Designing a nanobody against a bacterial DUF2442 protein

The target is a bacterial DUF2442 domain-containing protein: MKIIEKYQEEIQDLAIKSAHYIGDFAIRISFSDGAEKLVDFKPFLNANNHPEIKKYEKEENFKQFKIMNGNLDWNDFELCFPFEDLYHNTILHEESSAIS

The starting binder is a nanobody, numbered sequentially along its chain: QVQLQESGGGLVQPGGSLRLSCAASGRIFSSDFMSWFRQAPGKEREFVATAAWSGGRTFYADSVQGRFTVSRDNAKNTVYLQMNSLKPEDTAVYYCAINRYGRFSSFVAYWGQGTQVTVSS

Folding the sequences together gives this model.
């Protein structure tokens, strides 16, 4: 109970304000608390051989992200990363041992 | 480790309504999306609806848009699927899921056991 409420409150208080593509599948993300993170998506794209996301290995498709409701979104929930992974810059670390 | 338990399935006449519930238990490091999928006999499991954890965003398959509503009760760690105007083609086993990277079933980290919904006169 407490752990779930704590996570939800942190998530509700934070949002992505802006996101700028830097090149080579990296995005600079500015958060509502003033934090900035340079997030490198290339390792995720290289490590995940899902046929549903292969088109995002083309830079022209990867650049078409949008900020929707305070998070990044590609093509109406086709690809979307957990907010916590973007904020903590951990998109490869969480769940890897549980899934692999 | 997360465990998902669906409930609320059953037999209903065309035009009727059902409300499904899914309770999540265990430690959730990221409650990214709580989603509903369904699988009819002889068909692939398909996306139905999801509630994204941030900002209250919801997404629906075209086939259920306007008839189904997904919602969450964060205090109970529970997601709901309100199904209205049910049709025989909605007959399926409905699965609760936690998925991370979008709407495809290959992104599901945890599956529930499923609950049967049967729409028949």
């Amino acid at each position: 109970m407490k752990i779930i409420e704590k996570y939800q409150e942190e998530i509700q208080d934070l949002a992505i304000k802006s996101a700028h593509y830097i090149g080579d599948f990296a995005i600079r993300i500015s958060f509502s608390d003033g934090a900035e993170k340079l997030v490198d998506f290339k390792p995720f794209l290289n490590a995940n051989n899902h046929p549903e996301i292969k088109k995002y290995e083309k830079e022209e498709n990867f650049k078409q992200f949008k900020i929707m409701n305070g998070n990044l979104d590609w093509n109406d929930f086709e690809l979307c990363f957990p907010f916590e992974d973007l904020y903590h810059n951990t998109i490869l670390h969480e769940e890897s041992s549980a899934i692999s | 480790q997360v465990q998902l338990q669906e409930s609320g399935g059953g037999l209903v006449q065309p035009g009727g309504s059902l409300r499904l519930s899914c309770a999540a238990s265990g430690r959730i490091f990221s409650s990214d999306f709580m989603s509903w999928f369904r699988q009819a006999p002889g068909k692939e499991r398909e996306f139905v609806a999801t509630a994204a954890w941030s900002g209250g965003r919801t997404f629906y398959a075209d086939s259920v848009q306007g008839r189904f509503t997904v919602s969450r009760d964060n205090a109970k760690n529970t997601v709901y699927l309100q199904m209205n105007s049910l049709k025989p083609e909605d007959t399926a086993v409905y699965y609760c899921a936690i998925n991370r990277y979008g709407r495809f079933s290959s992104f599901v980290a945890y599956w529930g056991q499923g609950t049967q919904v049967t729409v028949s006169s």

All structures here are computer models, and all binding outcomes are predictions drawn from them rather than measurements.

The first candidate combines S54L in the binder's CDR2 loop with R103I in CDR3. The starting design, our baseline, has no reliable placement on the target, so neither original residue has assignable contacts. The pair is predicted to impair binding. The placement stays uncertain, leaving no structural explanation.

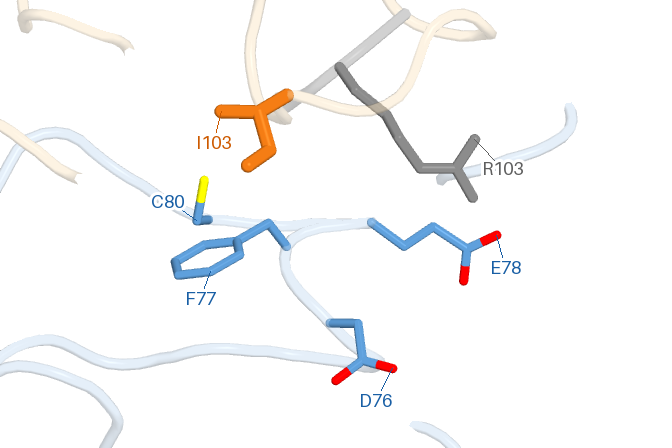
R103I near target Asp76, Phe77, Glu78 and Cys80, with the old side chain gray, the new one orange and target residues blue. Each close-up shows one of several predicted models, with close polar atoms joined by dashes; only those that persist from model to model count as bonds in the text.

The next candidate makes N99D and S106P in CDR3, again without known contacts. It ranks lower. Proline restricts a loop and aspartate adds negative charge, but with no dependable model neither can be blamed.

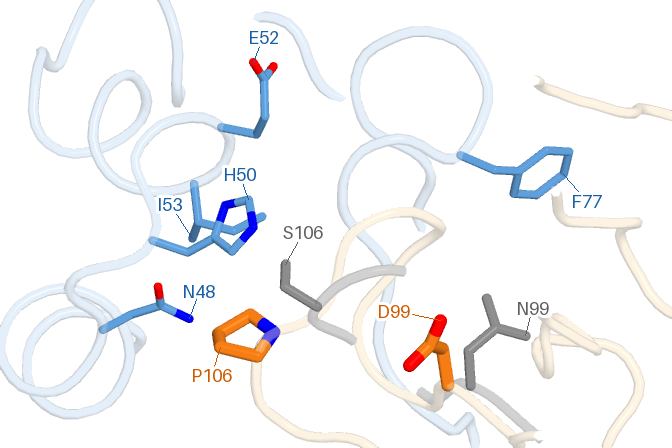
S106P and N99D, with target Asn48, His50, Glu52, Ile53 and Phe77.

S54A and F59L shrink two CDR2 side chains whose partners are unknown. Predicted binding is about unchanged, and the baseline stays. Leu59 rests against target Asp76 and Phe77, while Ala54 finds no lasting partner.

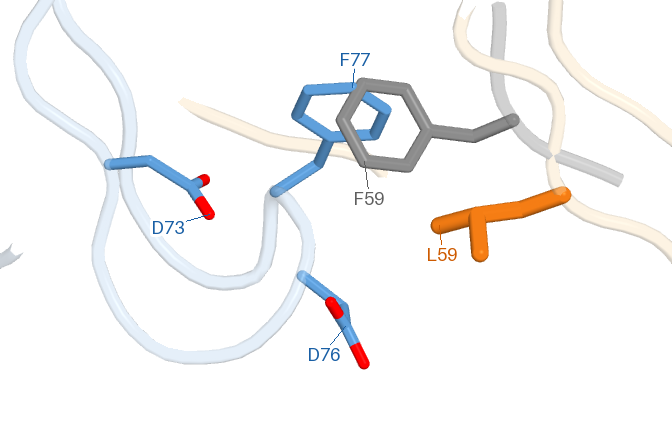
F59L beside target Asp73, Asp76 and Phe77.

F59Y in CDR2 is next joined by G102W and F104L in CDR3, all at positions without established contacts. This candidate is predicted to bind worse. It does not settle on the target, so the cause is unclear.

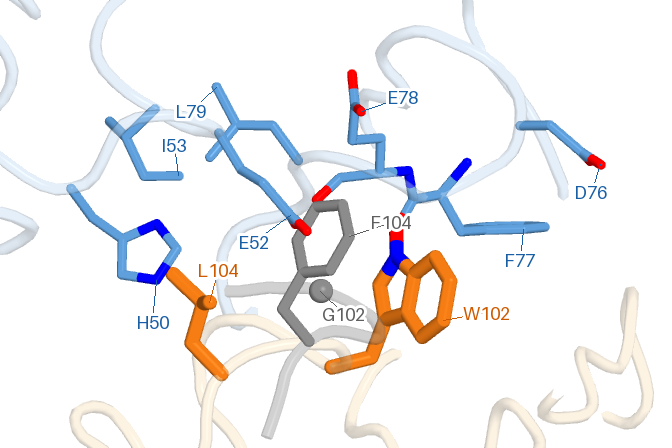
F104L and G102W, with target His50, Glu52, Ile53 and Asp76 through Leu79.

F29W, G55D and Y101H alter one residue in each CDR of the same unplaced baseline. The candidate ranks about level and is not kept. Trp29 lies against target Pro82 and Glu84, and Asp55 hydrogen-bonds to target Asn69. His101 meets target Phe44 and Phe81 and forms a backbone hydrogen bond with Cys80. Plausible contacts alone evidently do not ensure a predicted gain.

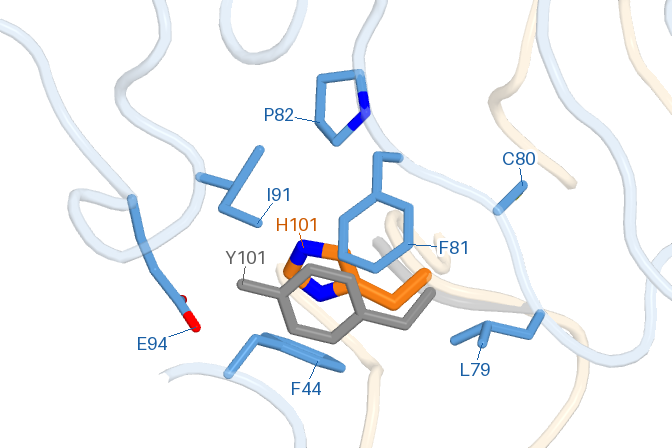
Y101H among target Phe44, Cys80, Phe81 and Ile91.

W53Y and G102Y put tyrosines into CDR2 and CDR3, replacing residues with no defined partners. Together they are expected to hurt, and the model is too uncertain to say why.

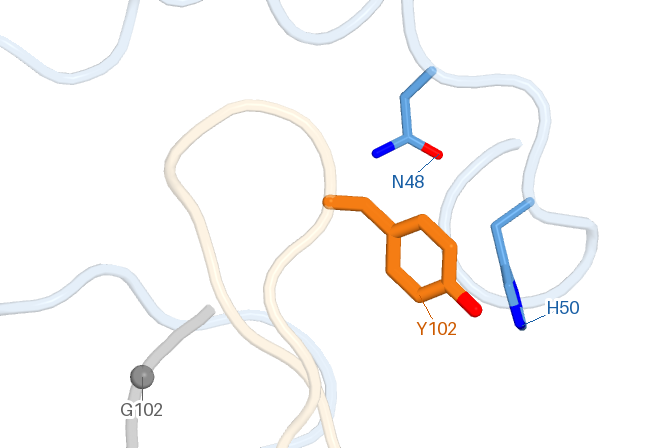
G102Y near target Asn48 and His50, with the old binder laid onto the new pose.

S106F and F107W enlarge neighboring CDR3 residues, neither with assignable contacts. The pair is predicted to stabilize the complex greatly and becomes the baseline. Phe106 packs against target His50 and Glu52, and Trp107 against target Phe44, Asn48, His50 and Ile53. The broad rings probably anchor the loop by burying this partly hydrophobic patch, though their separate contributions are unknown.

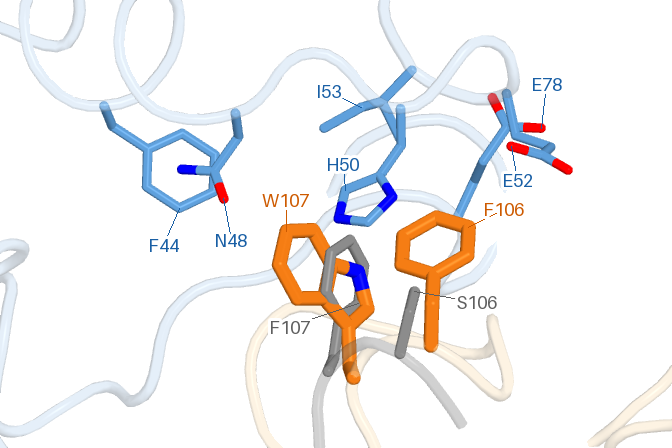
F107W and S106F against target Phe44, Asn48, His50, Glu52 and Ile53.

In CDR1, the next candidate makes S30N, D32N and F33L. Ser30 hydrogen-bonds to target Gln8, Asp32 has no persistent contact, and Phe33 lies on target Phe77 and Pro82. The candidate is predicted to bind better, and all three mutations are carried forward.

The binder shifts: Asn30 hydrogen-bonds to target Gln12, Asn32 grazes Pro82, and Leu33 meets Phe77 and Cys80. Binder Arg57 gains a salt bridge to target Asp73, and binder Trp107 a hydrogen bond to target Asn48. Removing a negative charge may suit this acidic target, but the benefit could equally come from the new seating.

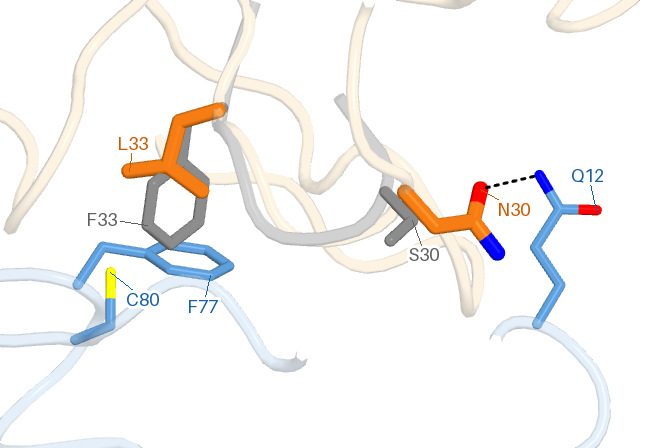
S30N and F33L with target Gln12, Phe77 and Cys80, the old binder laid onto the new pose.

R57G and F104Y follow. Arg57 in CDR2 touches target Met68, Asn69 and Phe77 and forms salt bridges with Asp73 and Asp76, while Phe104 in CDR3 covers target Glu52, Ile53 and Glu78. The pair is predicted to improve binding and joins the baseline.

Tyr104 keeps that packing and adds a hydrogen bond to Glu78, as its hydroxyl allows. Gly57 gives up the salt bridges, but binder Trp53 gains contacts with target Asn71, Phe77 and the Met68 backbone. Removing arginine may let CDR2 sit closer, although neither mutation is tested alone.

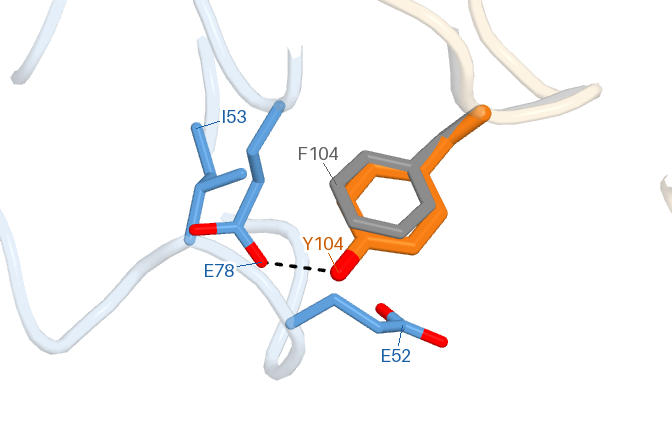
F104Y beside target Glu52, Ile53 and Glu78.

F106L and Y110K replace two CDR3 rings. Phe106 rests on target His50 and Glu52, whereas Tyr110 only brushes target Ile99 and Ser100. The predicted result is a strongly destabilized complex. Neither replacement holds a contact, and binder Tyr101 loses its hydrogen bonds to target Cys80 and Ile91. Leucine may be a poor substitute for the flat ring at 106, though Lys110 could share responsibility.

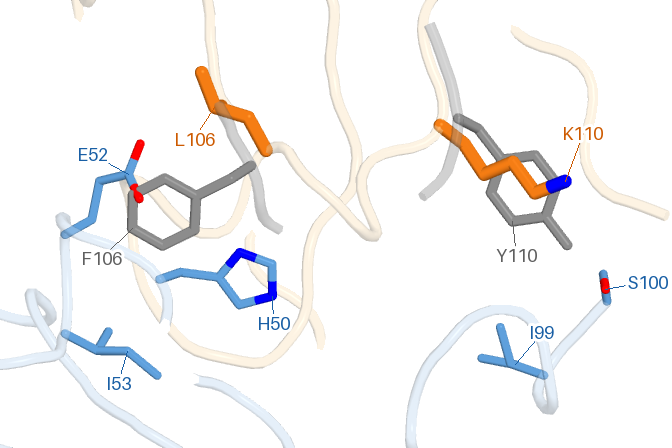
F106L and Y110K, with target His50, Glu52, Ile53, Ile99 and Ser100.

Next come S31R and Y101S. Ser31 in CDR1 fits against target Pro82 and Phe83, bonding to the latter's backbone. Tyr101 in CDR3 packs with target Phe44 and Phe81 and hydrogen-bonds to the backbones of Cys80 and Ile91. This candidate ranks far lower.

The binder moves, with Arg31 reaching target Leu14, Asn69 and Asn71, and Ser101 only skimming Phe77 and Glu78. Binder Arg103 loses its bonds to the backbone of target Asp76 and Phe77. Both the missing ring and the bulkier residue at 31 could unseat CDR3.

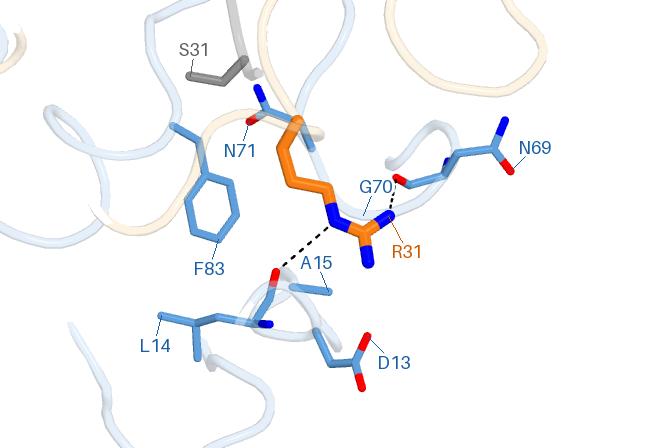
S31R among target Leu14, Asn69, Gly70, Asn71 and Phe83.

F59Y and F106D change the phenylalanine on target Asp76 and Phe77 and the one on target His50 and Glu52. They are expected to hurt considerably. Tyr59 keeps the same partners. Asp106 hydrogen-bonds to His50 but leaves Glu52, and binder Trp107 loses its bond to target Asn48. A small acid probably suits this glutamate-bearing patch less than a ring does.

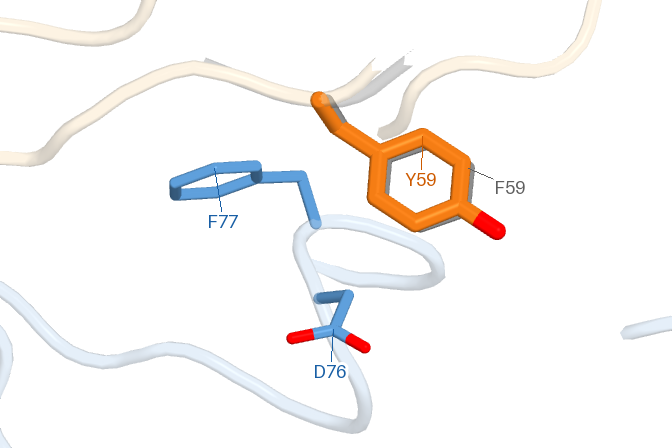
F59Y against target Asp76 and Phe77.

F106D is then paired with W107F. Phe106 covers target His50 and Glu52, and Trp107 spans target Phe44, Asn48, His50, Ile53 and Leu79. The combination is predicted to impair binding. Asp106 touches only His50, and Phe107 only His50 and Ile53. Phenylalanine lacks tryptophan's reach and its ring NH, which plausibly explains the lost packing and Asn48 hydrogen bond. This drop is smaller than the previous one, so Asp106 alone cannot account for both.

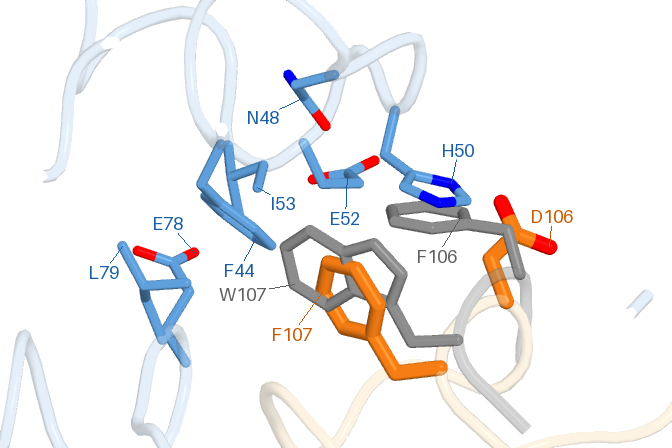
W107F and F106D, with target Phe44, Asn48, His50, Glu52, Ile53 and Leu79.

Another candidate makes S31D, F59L and Y104K. Ser31 meets target Pro82 and Phe83, Phe59 meets Asp76 and Phe77, and Tyr104 meets Glu52, Ile53 and Glu78. It is predicted to bind worse. Leu59 retains its partners, while Asp31 bonds to the target backbone but brings its charge near Glu84. Lys104 forms a salt bridge with Glu52 yet loses Ile53 and the Glu78 hydrogen bond. Repulsion and lost packing may outweigh the new charge pair.

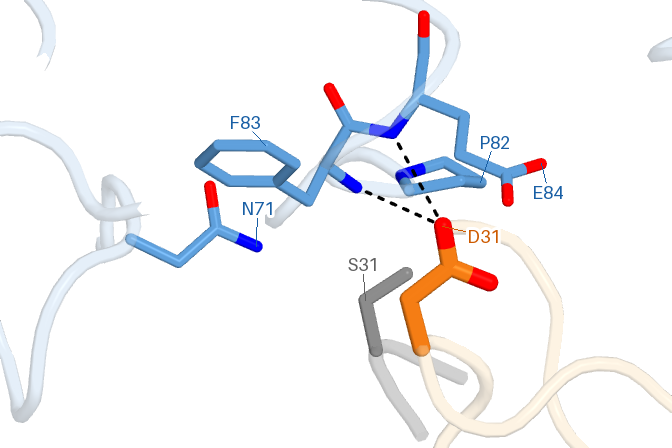
S31D near target Asn71, Pro82, Phe83 and Glu84.

F29A, G102L and Y104E come next. Phe29 in CDR1 lies on target Glu84, Ser97 and Ala98, Gly102 lightly touches target Phe77 through Cys80, and Tyr104 sits between target Glu52 and Glu78. The candidate ranks much lower and has no reliable placement. Lost rings, crowding at 102 and an acid placed between acids are all possible causes.

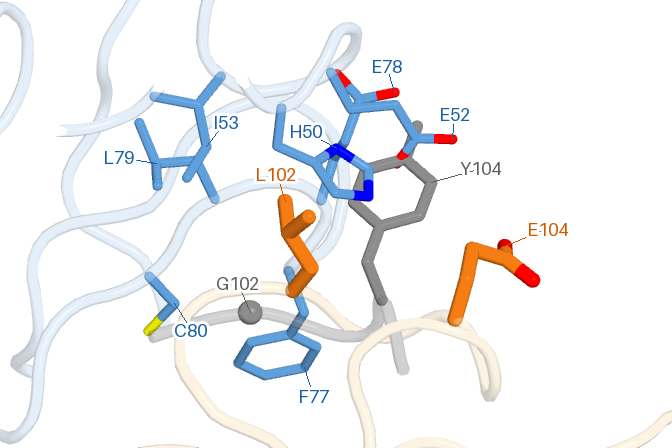
G102L and Y104E, with target His50, Glu52, Ile53 and Phe77 through Cys80.

R100K and Y104L both alter CDR3. Arg100 hydrogen-bonds to the backbone of target His93 and touches Ile99, while Tyr104 packs on target Glu52, Ile53 and Glu78, bonding to the last. The pair is predicted to destabilize the complex. Lys100 touches only target Ala98, and Leu104 loses Ile53 and the hydrogen bond. Binder Trp107 also loses its bond to target Asn48. Preserving charge or hydrophobicity is apparently not enough without the original shapes and bonding groups.

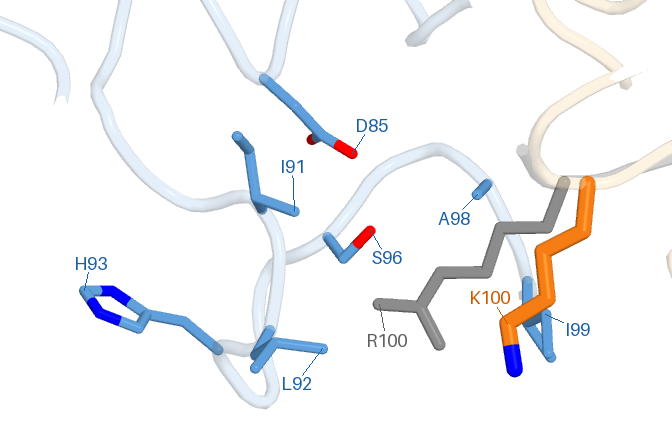
R100K near target His93, Ala98 and Ile99.

The best design carries S30N, D32N, F33L, R57G, F104Y, S106F and F107W. It has a confidently modeled interface and is predicted to bind far better than the start: QVQLQESGGGLVQPGGSLRLSCAASGRIFNSNLMSWFRQAPGKEREFVATAAWSGGGTFYADSVQGRFTVSRDNAKNTVYLQMNSLKPEDTAVYYCAINRYGRYSFWVAYWGQGTQVTVSS

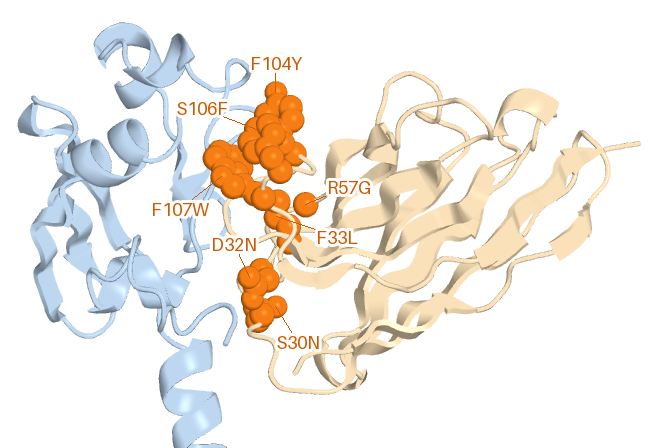
The whole final complex, with the target pale blue, the binder pale orange and side chains that differ from the start as orange spheres.

The predictions favor an aromatic CDR3, although every trend comes from mutations made in combination. Binder Phe106 and Trp107 cover the target patch around Phe44, His50 and Ile53. Binder Tyr104 offers both a ring and a hydroxyl toward target Glu78, while binder Tyr101 packs against target Phe44 and Phe81. Binder Arg100 and Arg103 hydrogen-bond to the target backbone. Around target Phe77, the models favor hydrophobic packing from binder Leu33, Trp53 and Phe59, with small residues nearby at 57 and 102, and a small, neutral Ser31 against target Phe83.

The predictions disfavor shrinking the CDR3 rings, adding bulk at 102, or placing acids near target Glu52, Glu78 and Glu84. They also give no reason to trade close packing for a salt bridge.